The target, a Bacteroidota/Chlorobiota protein of the polyketide cyclase/dehydrase/lipid transport family: MSNPVHLQVSKTISAPLNKVWHTVALGFGNVADYNPAIASSHLESDTTSGVGMIRHCNFPKSGYIKEEIIDWQELKAFKLRFIESSVPMATLESKFTFEEEEGATRVVQDFWFRMKAPIGWLSPLMKGKMKQTLITGLEGLQKHLSN

The starting design, a 67-residue minibinder: QGLSPEEFLKFAKNSAREALRFLREQGLSPSFFVEMLDDDGDDDDLTEEERRAKREALRTFRALDAQ

This is the structural model for those sequences.
């Protein structure tokens, strides 16, 4: 199995843990409300909480990704994987971890990805752009929830 | 393995052309890869060879995107 490229980004969000969790985890299908990398999104699953939640996300210019929650620890963490995309990825997983910090919330996002053969060699070269995209997503979350 | 500068450039161009052909089969344009590779960051995780490959891939995709 080829090694995926791994990234980690983090940011302290100026909102209490339950509000951040409600927005990011319970609001899984509403990611377009705060993440500039996503033009529109909606929940596609019957499940509205926990493992088996599936969202559809459309990218700004073209393309889409569908993602499924595969691990869920209430108010602590969740992990997702892609299940379908217009982008030819072999793997994509992301884990969000949430910790309360005196009325604010530290969000840590781990992200693993690899492109399909024969373009797998591009994956490490894309690391910088992917990191910028993830950071911008967390900045959008802070802007959306900060008072 | 030590590729000459000319051999390395040819490898990077051929790899980018193969990637572009694959992208067209998937219904994607060269601009997809330009956006995915074009960043302002200093990427210390890349070897010198990888940085050269990135520059040449970007050059090739941009040239083909302009056609």
């Amino acid at each position: 199995m080829s090694n995926p490229v791994h990234l980690q980004v983090s940011k302290t969000i100026s909102a209490p843990l339950n509000k951040v969790w409600h927005t990011v985890a319970l609001g899984f299908g509403n990611v377009a409300d705060y993440n500039p990398a996503i033009a529109s999104s909606h929940l596609e699953s019957d499940t509205t909480s926990g493992v088996g939640m599936i969202r559809h996300c459309n990218f700004p210019k073209s393309g889409y990704i569908k993602e499924e929650i595969i691990d869920w620890q209430e108010l602590k963490a969740f992990k997702l994987r892609f299940i379908e995309s217009s982008v030819p990825m072999a793997t994509l997983e992301s884990k969000f971890t949430f910790e309360e910090e005196e009325g604010a919330t530290r969000v840590v996002q781990d992200f693993w990805f690899r492109m399909k053969a024969p373009i797998g060699w591009l994956s490490p070269l894309m690391k910088g752009k992917m990191k910028q995209t993830l950071i911008t997503g967390l900045e959008g979350l802070q802007k959306h929830l900060s008072n | 393995q030590g590729l000459s500068p000319e051999e390395f450039l040819k490898f990077a161009k051929n790899s980018a052309r193969e990637a572009l052909r694959f992208l067209r089969e998937q219904g994607l344009s060269p601009s997809f890869f330009v956006e995915m590779l074009d960043d302002d960051g200093d990427d210390d995780d890349l070897t010198e060879e990888e940085r050269r490959a990135k520059r040449e891939a970007l050059r090739t995709f941009r040239a083909l995107d302009a056609q």

The site centers on a helical stretch of the target, where Trp121, Leu122, Leu125 and Met126 form a hydrophobic surface followed by Lys127, Gly128 and Lys129. Neighboring loops contribute Lys61, Ser86 to Pro88, Pro118 and Ile119. All structures and binding effects described here are computed, not measured. Each variant makes its swaps in the baseline, the best binder up to that point.

Glu35Leu+Leu37Phe alters the binder's second helix, where Glu35 forms a salt bridge with target Lys61 and Leu37 lies against target Leu122, Leu125 and Met126. The prediction reads as a loss for binding, and the starting design stays. No reliable bound structure emerges. Leucine cannot keep the salt bridge and phenylalanine may crowd the helix, but the two effects cannot be separated.

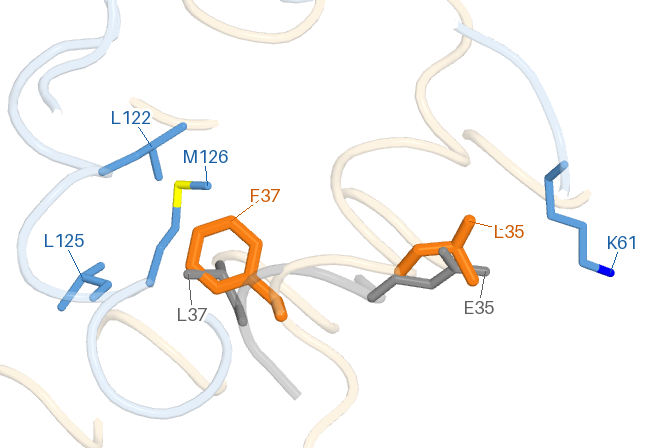
Glu35Leu and Leu37Phe beside target Lys61, Leu122, Leu125 and Met126, with old side chains gray, new ones orange and target residues blue. Dashes in these pictures mark polar contacts in a single prediction; the text follows the consensus of the predictions, so the two can differ.

Phe33His+Asp45Ile replaces a ring resting on target Ile119 and Leu122, and a loop aspartate that grazes target Lys127. The pair is predicted to underperform the baseline. Its placement is uncertain; a polar ring among hydrophobic groups or the loss of an acid near lysine could be responsible.

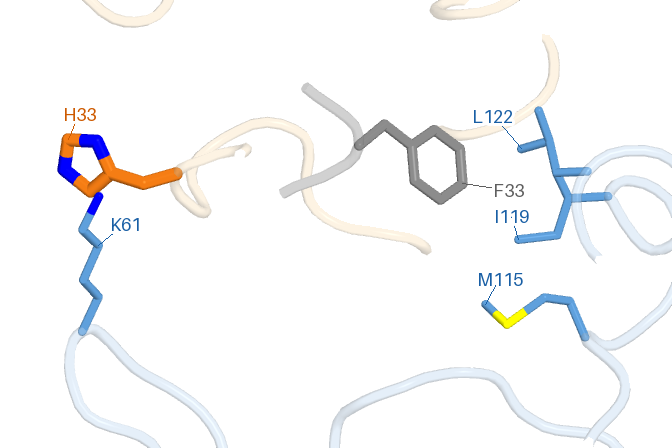
Phe33His, overlaid on the earlier pose, near target Met115, Ile119 and Leu122.

Lys54Phe changes a third-helix residue that leans on target Leu125. With this swap, modelled binding goes down, and the complex is poorly defined. Lysine offers a flexible hydrocarbon stem with a water-soluble tip, which a rigid ring may be unable to imitate.

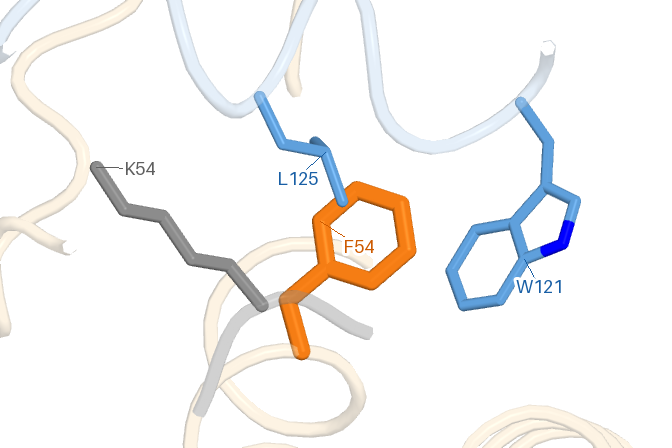
Lys54Phe, overlaid on the earlier pose, near target Trp121 and Leu125.

Phe33Asp+Lys54Leu revisits the contacts with target Ile119 and Leu122 (from Phe33) and Leu125 (from Lys54). Affinity is estimated to be lower than the baseline's, again without a dependable pose. Burying an aspartate is generally costly, though losing the lysine may also contribute.

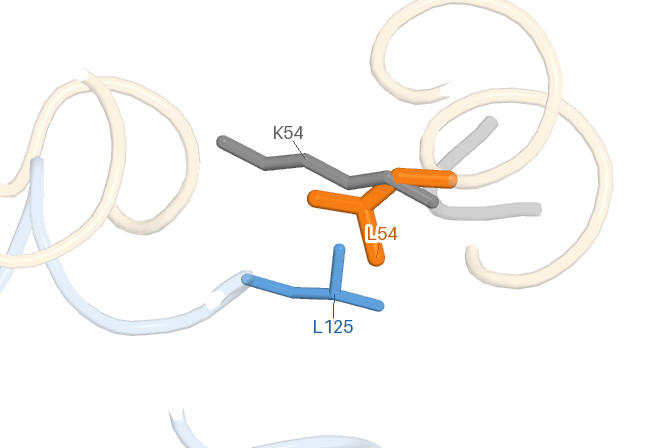
Lys54Leu, overlaid on the earlier pose, beside target Leu125.

Ser15Lys lengthens a first-helix side chain that touches target Trp121. Were the binder to take it on, the expected result would be improved binding, so this variant becomes the baseline. Lys15 meets the same tryptophan, plausibly covering more of the indole and perhaps adding a cation–π attraction.

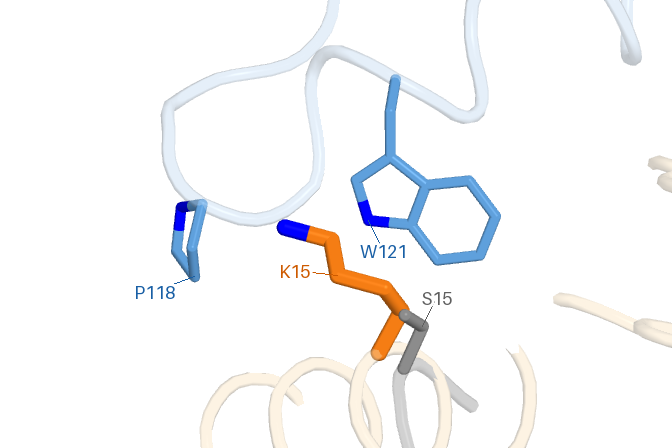
Ser15Lys beside target Pro118 and Trp121.

Leu28His falls in the binder's first loop, where leucine sits on target Pro88. The computed verdict is a large improvement, and the swap is kept. His28 retains the proline contact and hydrogen-bonds to the backbone of target Ser86. Binder Phe32 and Phe33 now reach target Met126, and Phe33 also reaches Pro88, while binder Asp45 loses a salt bridge to target Lys127. The directional bond, which leucine's side chain cannot make, probably anchors this edge of the interface.

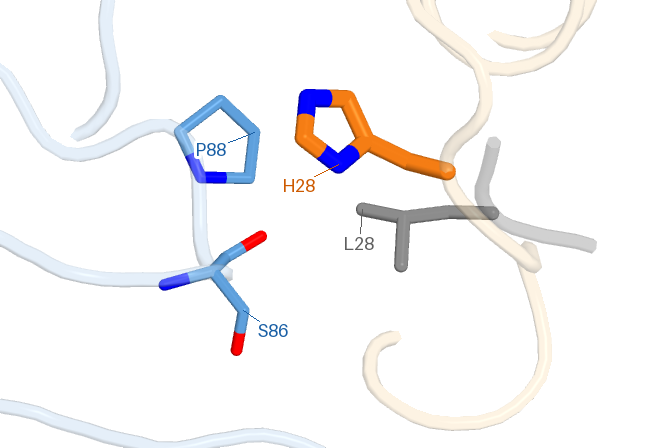
Leu28His beside target Ser86 and Pro88.

Phe61Glu puts an acid in the binder's third helix, where the ring presses on target Leu122. This registers as a large predicted loss for binding. Glu61 finds no lasting partner and the surrounding packing shifts, with binder Phe32 leaving target Met126. A carboxylate is likely a poor replacement for hydrophobic cover over a leucine.

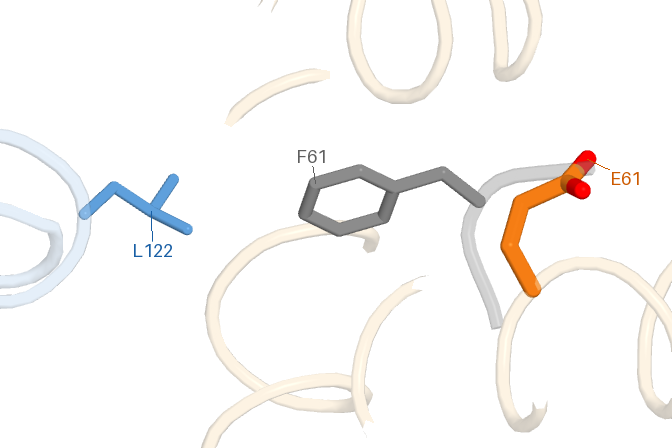
Phe61Glu beside target Leu122.

Lys15Ser returns the residue lying on target Trp121 to its original identity. The reversion is predicted to underperform the baseline by a wide margin. Serine still touches the tryptophan, which suggests that the extent or chemistry of the contact matters more than its mere presence. Lys15 stays.

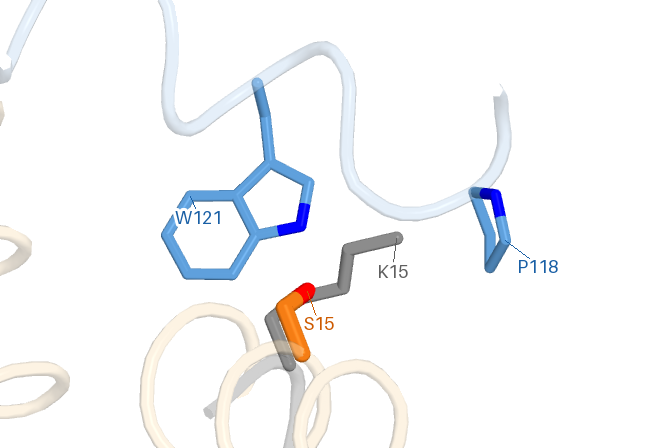
Lys15Ser beside target Pro118 and Trp121.

Leu46Val shortens a binder loop residue that nestles against target Leu125. Make this swap and modelled binding drops steeply. Valine only brushes Leu125, apparently lacking the reach, and a restored salt bridge from binder Asp45 to target Lys127 does not compensate.

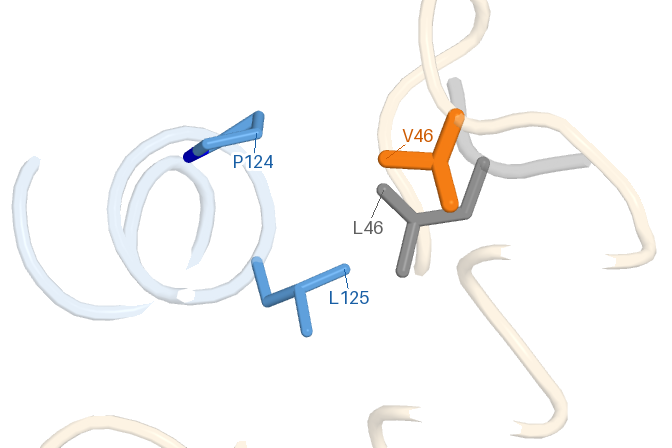
Leu46Val beside target Pro124 and Leu125.

Met36Leu branches a second-helix side chain that contacts target Met126, Lys129 and Met130. Affinity is estimated to be far lower than the baseline's, and the swap is set aside. The model yields no trustworthy pose. In these particular surroundings, leucine may fit less readily than flexible methionine.

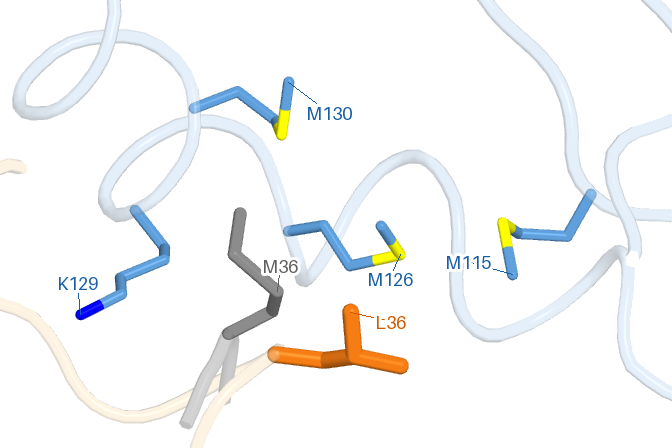
Met36Leu among target Met115, Met126, Lys129 and Met130.

Phe33Ala+Asp39His removes a ring now touching target Pro88, Met115, Ile119, Leu122 and Met126, along with a loop aspartate that has no stable partner. Adopting both would improve binding, by prediction, and they enter the baseline. Ala33 makes no sustained contact, whereas His39 lies along target Gly128, Lys129 and Gln132. Binder Leu23 and Leu37 pick up target Ile119 and Leu122 respectively, and binder Asp45 gains a backbone hydrogen bond with target Lys127, although some other contacts lapse. Neighbors seem able to cover for the missing ring, but neither swap can be credited alone.

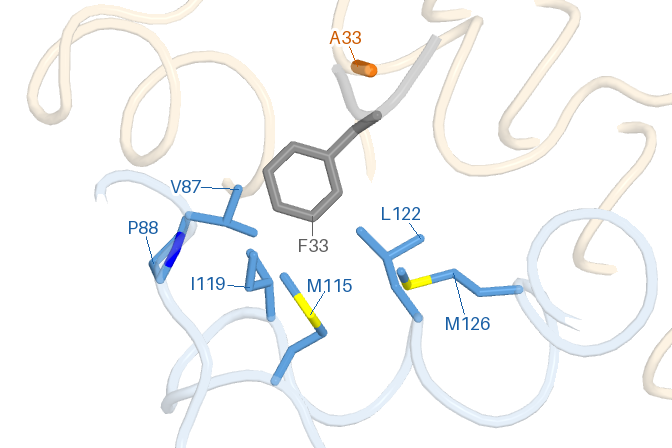
Phe33Ala near target Val87, Pro88, Met115, Ile119, Leu122 and Met126.

Ala16Phe+Glu35Pro enlarges a residue that skims target Trp121 and replaces the salt-bridge partner of target Lys61. In sum, the pair is a major predicted setback, with no credible bound arrangement. Proline both removes the charge and tends to disrupt a helix, while the new ring may lack room.

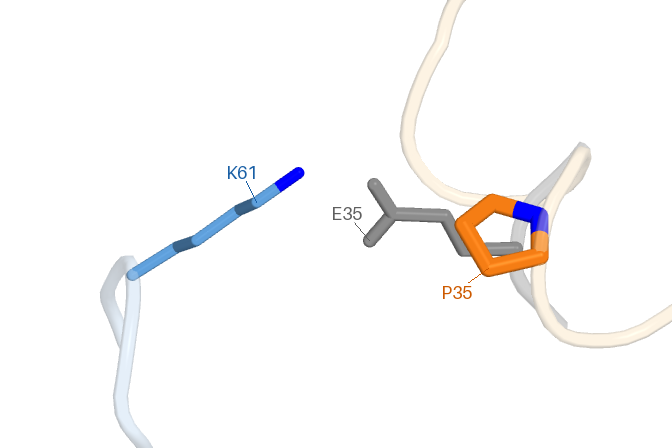
Glu35Pro beside target Lys61.

His28Ile+His39Asp exchanges the histidine bonded to target Ser86 and the one along target Gly128, Lys129 and Gln132. The calculation points to a loss for binding, so both histidines stay. Ile28 rests on Pro88 without the hydrogen bond, and Asp39 keeps Gly128 and Lys129 but not Gln132. Binder Asp42 and Asp45 gain salt bridges to target Lys131 and Lys127, yet these apparently fail to offset the losses, which include the backbone bond of Asp45.

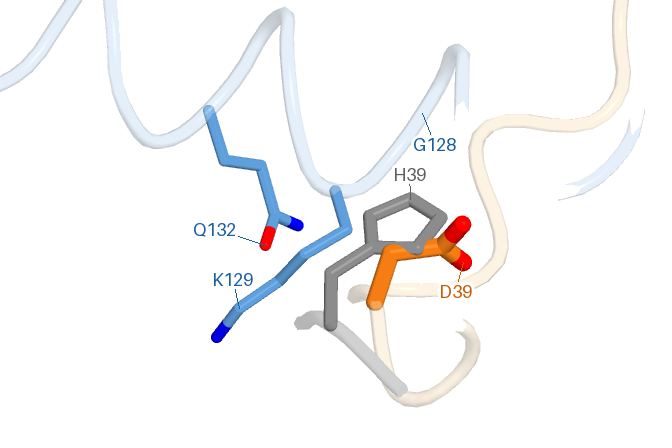
His39Asp beside target Gly128, Lys129 and Gln132.

Phe22Tyr adds a hydroxyl to the first-helix ring that contacts target Pro88, Pro118 and Ile119. It is predicted to roughly match the baseline, and Phe22 is retained. Tyrosine keeps the same partners, so the ring presumably does the work.

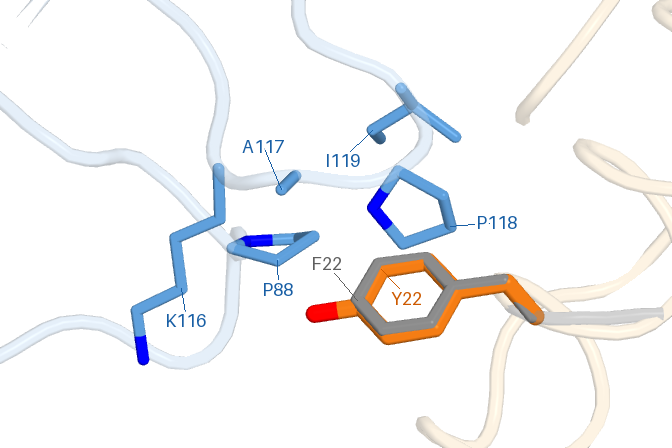
Phe22Tyr near target Pro88, Pro118 and Ile119.

Lys15Phe+Asp38Glu changes the lysine on target Trp121 and a loop acid at the fringe of target Lys129. With these swaps, expected binding falls sharply, and the binder's position is unresolved. A ring may not reproduce lysine's fit against the indole, but the longer acid could also be at fault.

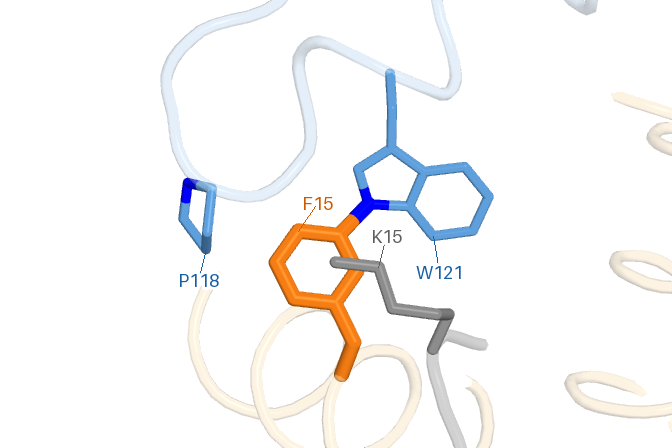
Lys15Phe beside target Pro118 and Trp121.

Ala12Ile+Met36Leu enlarges a first-helix residue with no regular target contact and swaps the methionine, whose partner is now target Met126. Affinity is estimated to be higher than the baseline's, and both are carried forward. Ile12 just reaches target Trp121, and Leu36 keeps Met126. Binder Asp38 gains a backbone hydrogen bond with target Lys129, and binder Glu50 a salt bridge to target Lys127. Met36Leu fared badly earlier, so context evidently matters: Ala33 may have made room, or His39 or Ile12 may compensate. The contacts do not settle which.

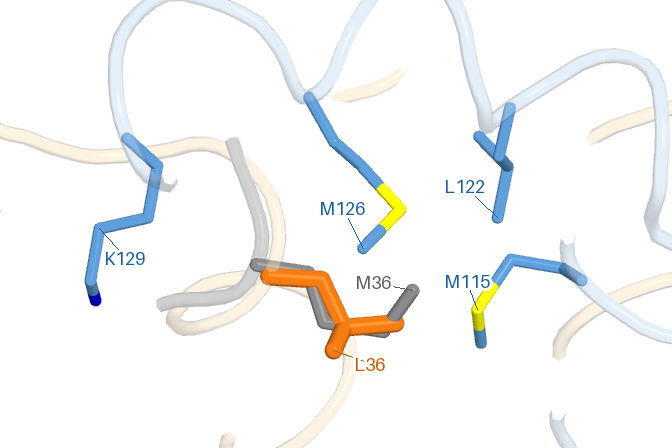
Met36Leu among target Met115, Leu122, Met126 and Lys129.

The best design overall carries Ala12Ile+Ser15Lys+Leu28His+Phe33Ala+Met36Leu+Asp39His, and is predicted to bind far better than the start, with a confidently modelled interface. Its sequence: QGLSPEEFLKFIKNKAREALRFLREQGHSPSFAVELLDHDGDDDDLTEEERRAKREALRTFRALDAQ

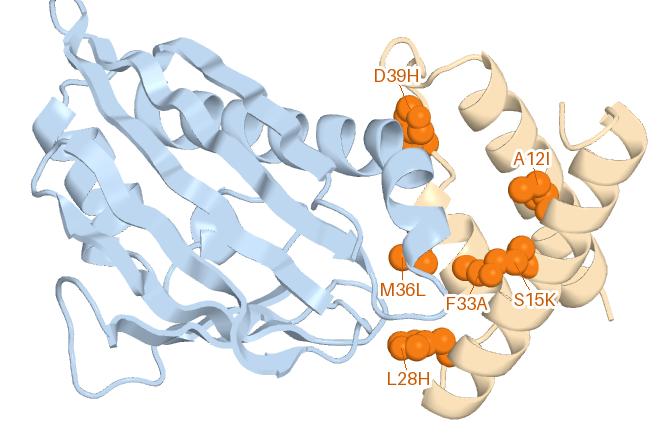
The final complex, with the target pale blue, the binder pale orange and side chains that differ from the start as orange spheres.

The predictions favor a binder that covers the target's hydrophobic surface and secures its edges with polar contacts. The clearest preferences are lysine at binder position 15, against target Trp121, and histidine at 28, bonded to the backbone of target Ser86. Hydrophobic cover comes from phenylalanine or tyrosine at 22 on target Pro88, Pro118 and Ile119, phenylalanine at 61 on target Leu122, and leucines at 36 and 37 around target Met126. Binder position 46 is better served by leucine than valine, and 54 by lysine than phenylalanine. At the rim, the favored design keeps its Glu35 on target Lys61, and its His39 and nearby acids along target Lys127 to Gln132. Ile12, Ala33, Leu36 and His39 are supported only in combination.

The models argue against an acid facing target Leu122, shortening binder residues 15 or 46, and assuming that extra aromatic bulk or salt bridges will help. Variants that give up binder Glu35 or put a polar residue at 33 also fare worse, though always alongside another swap.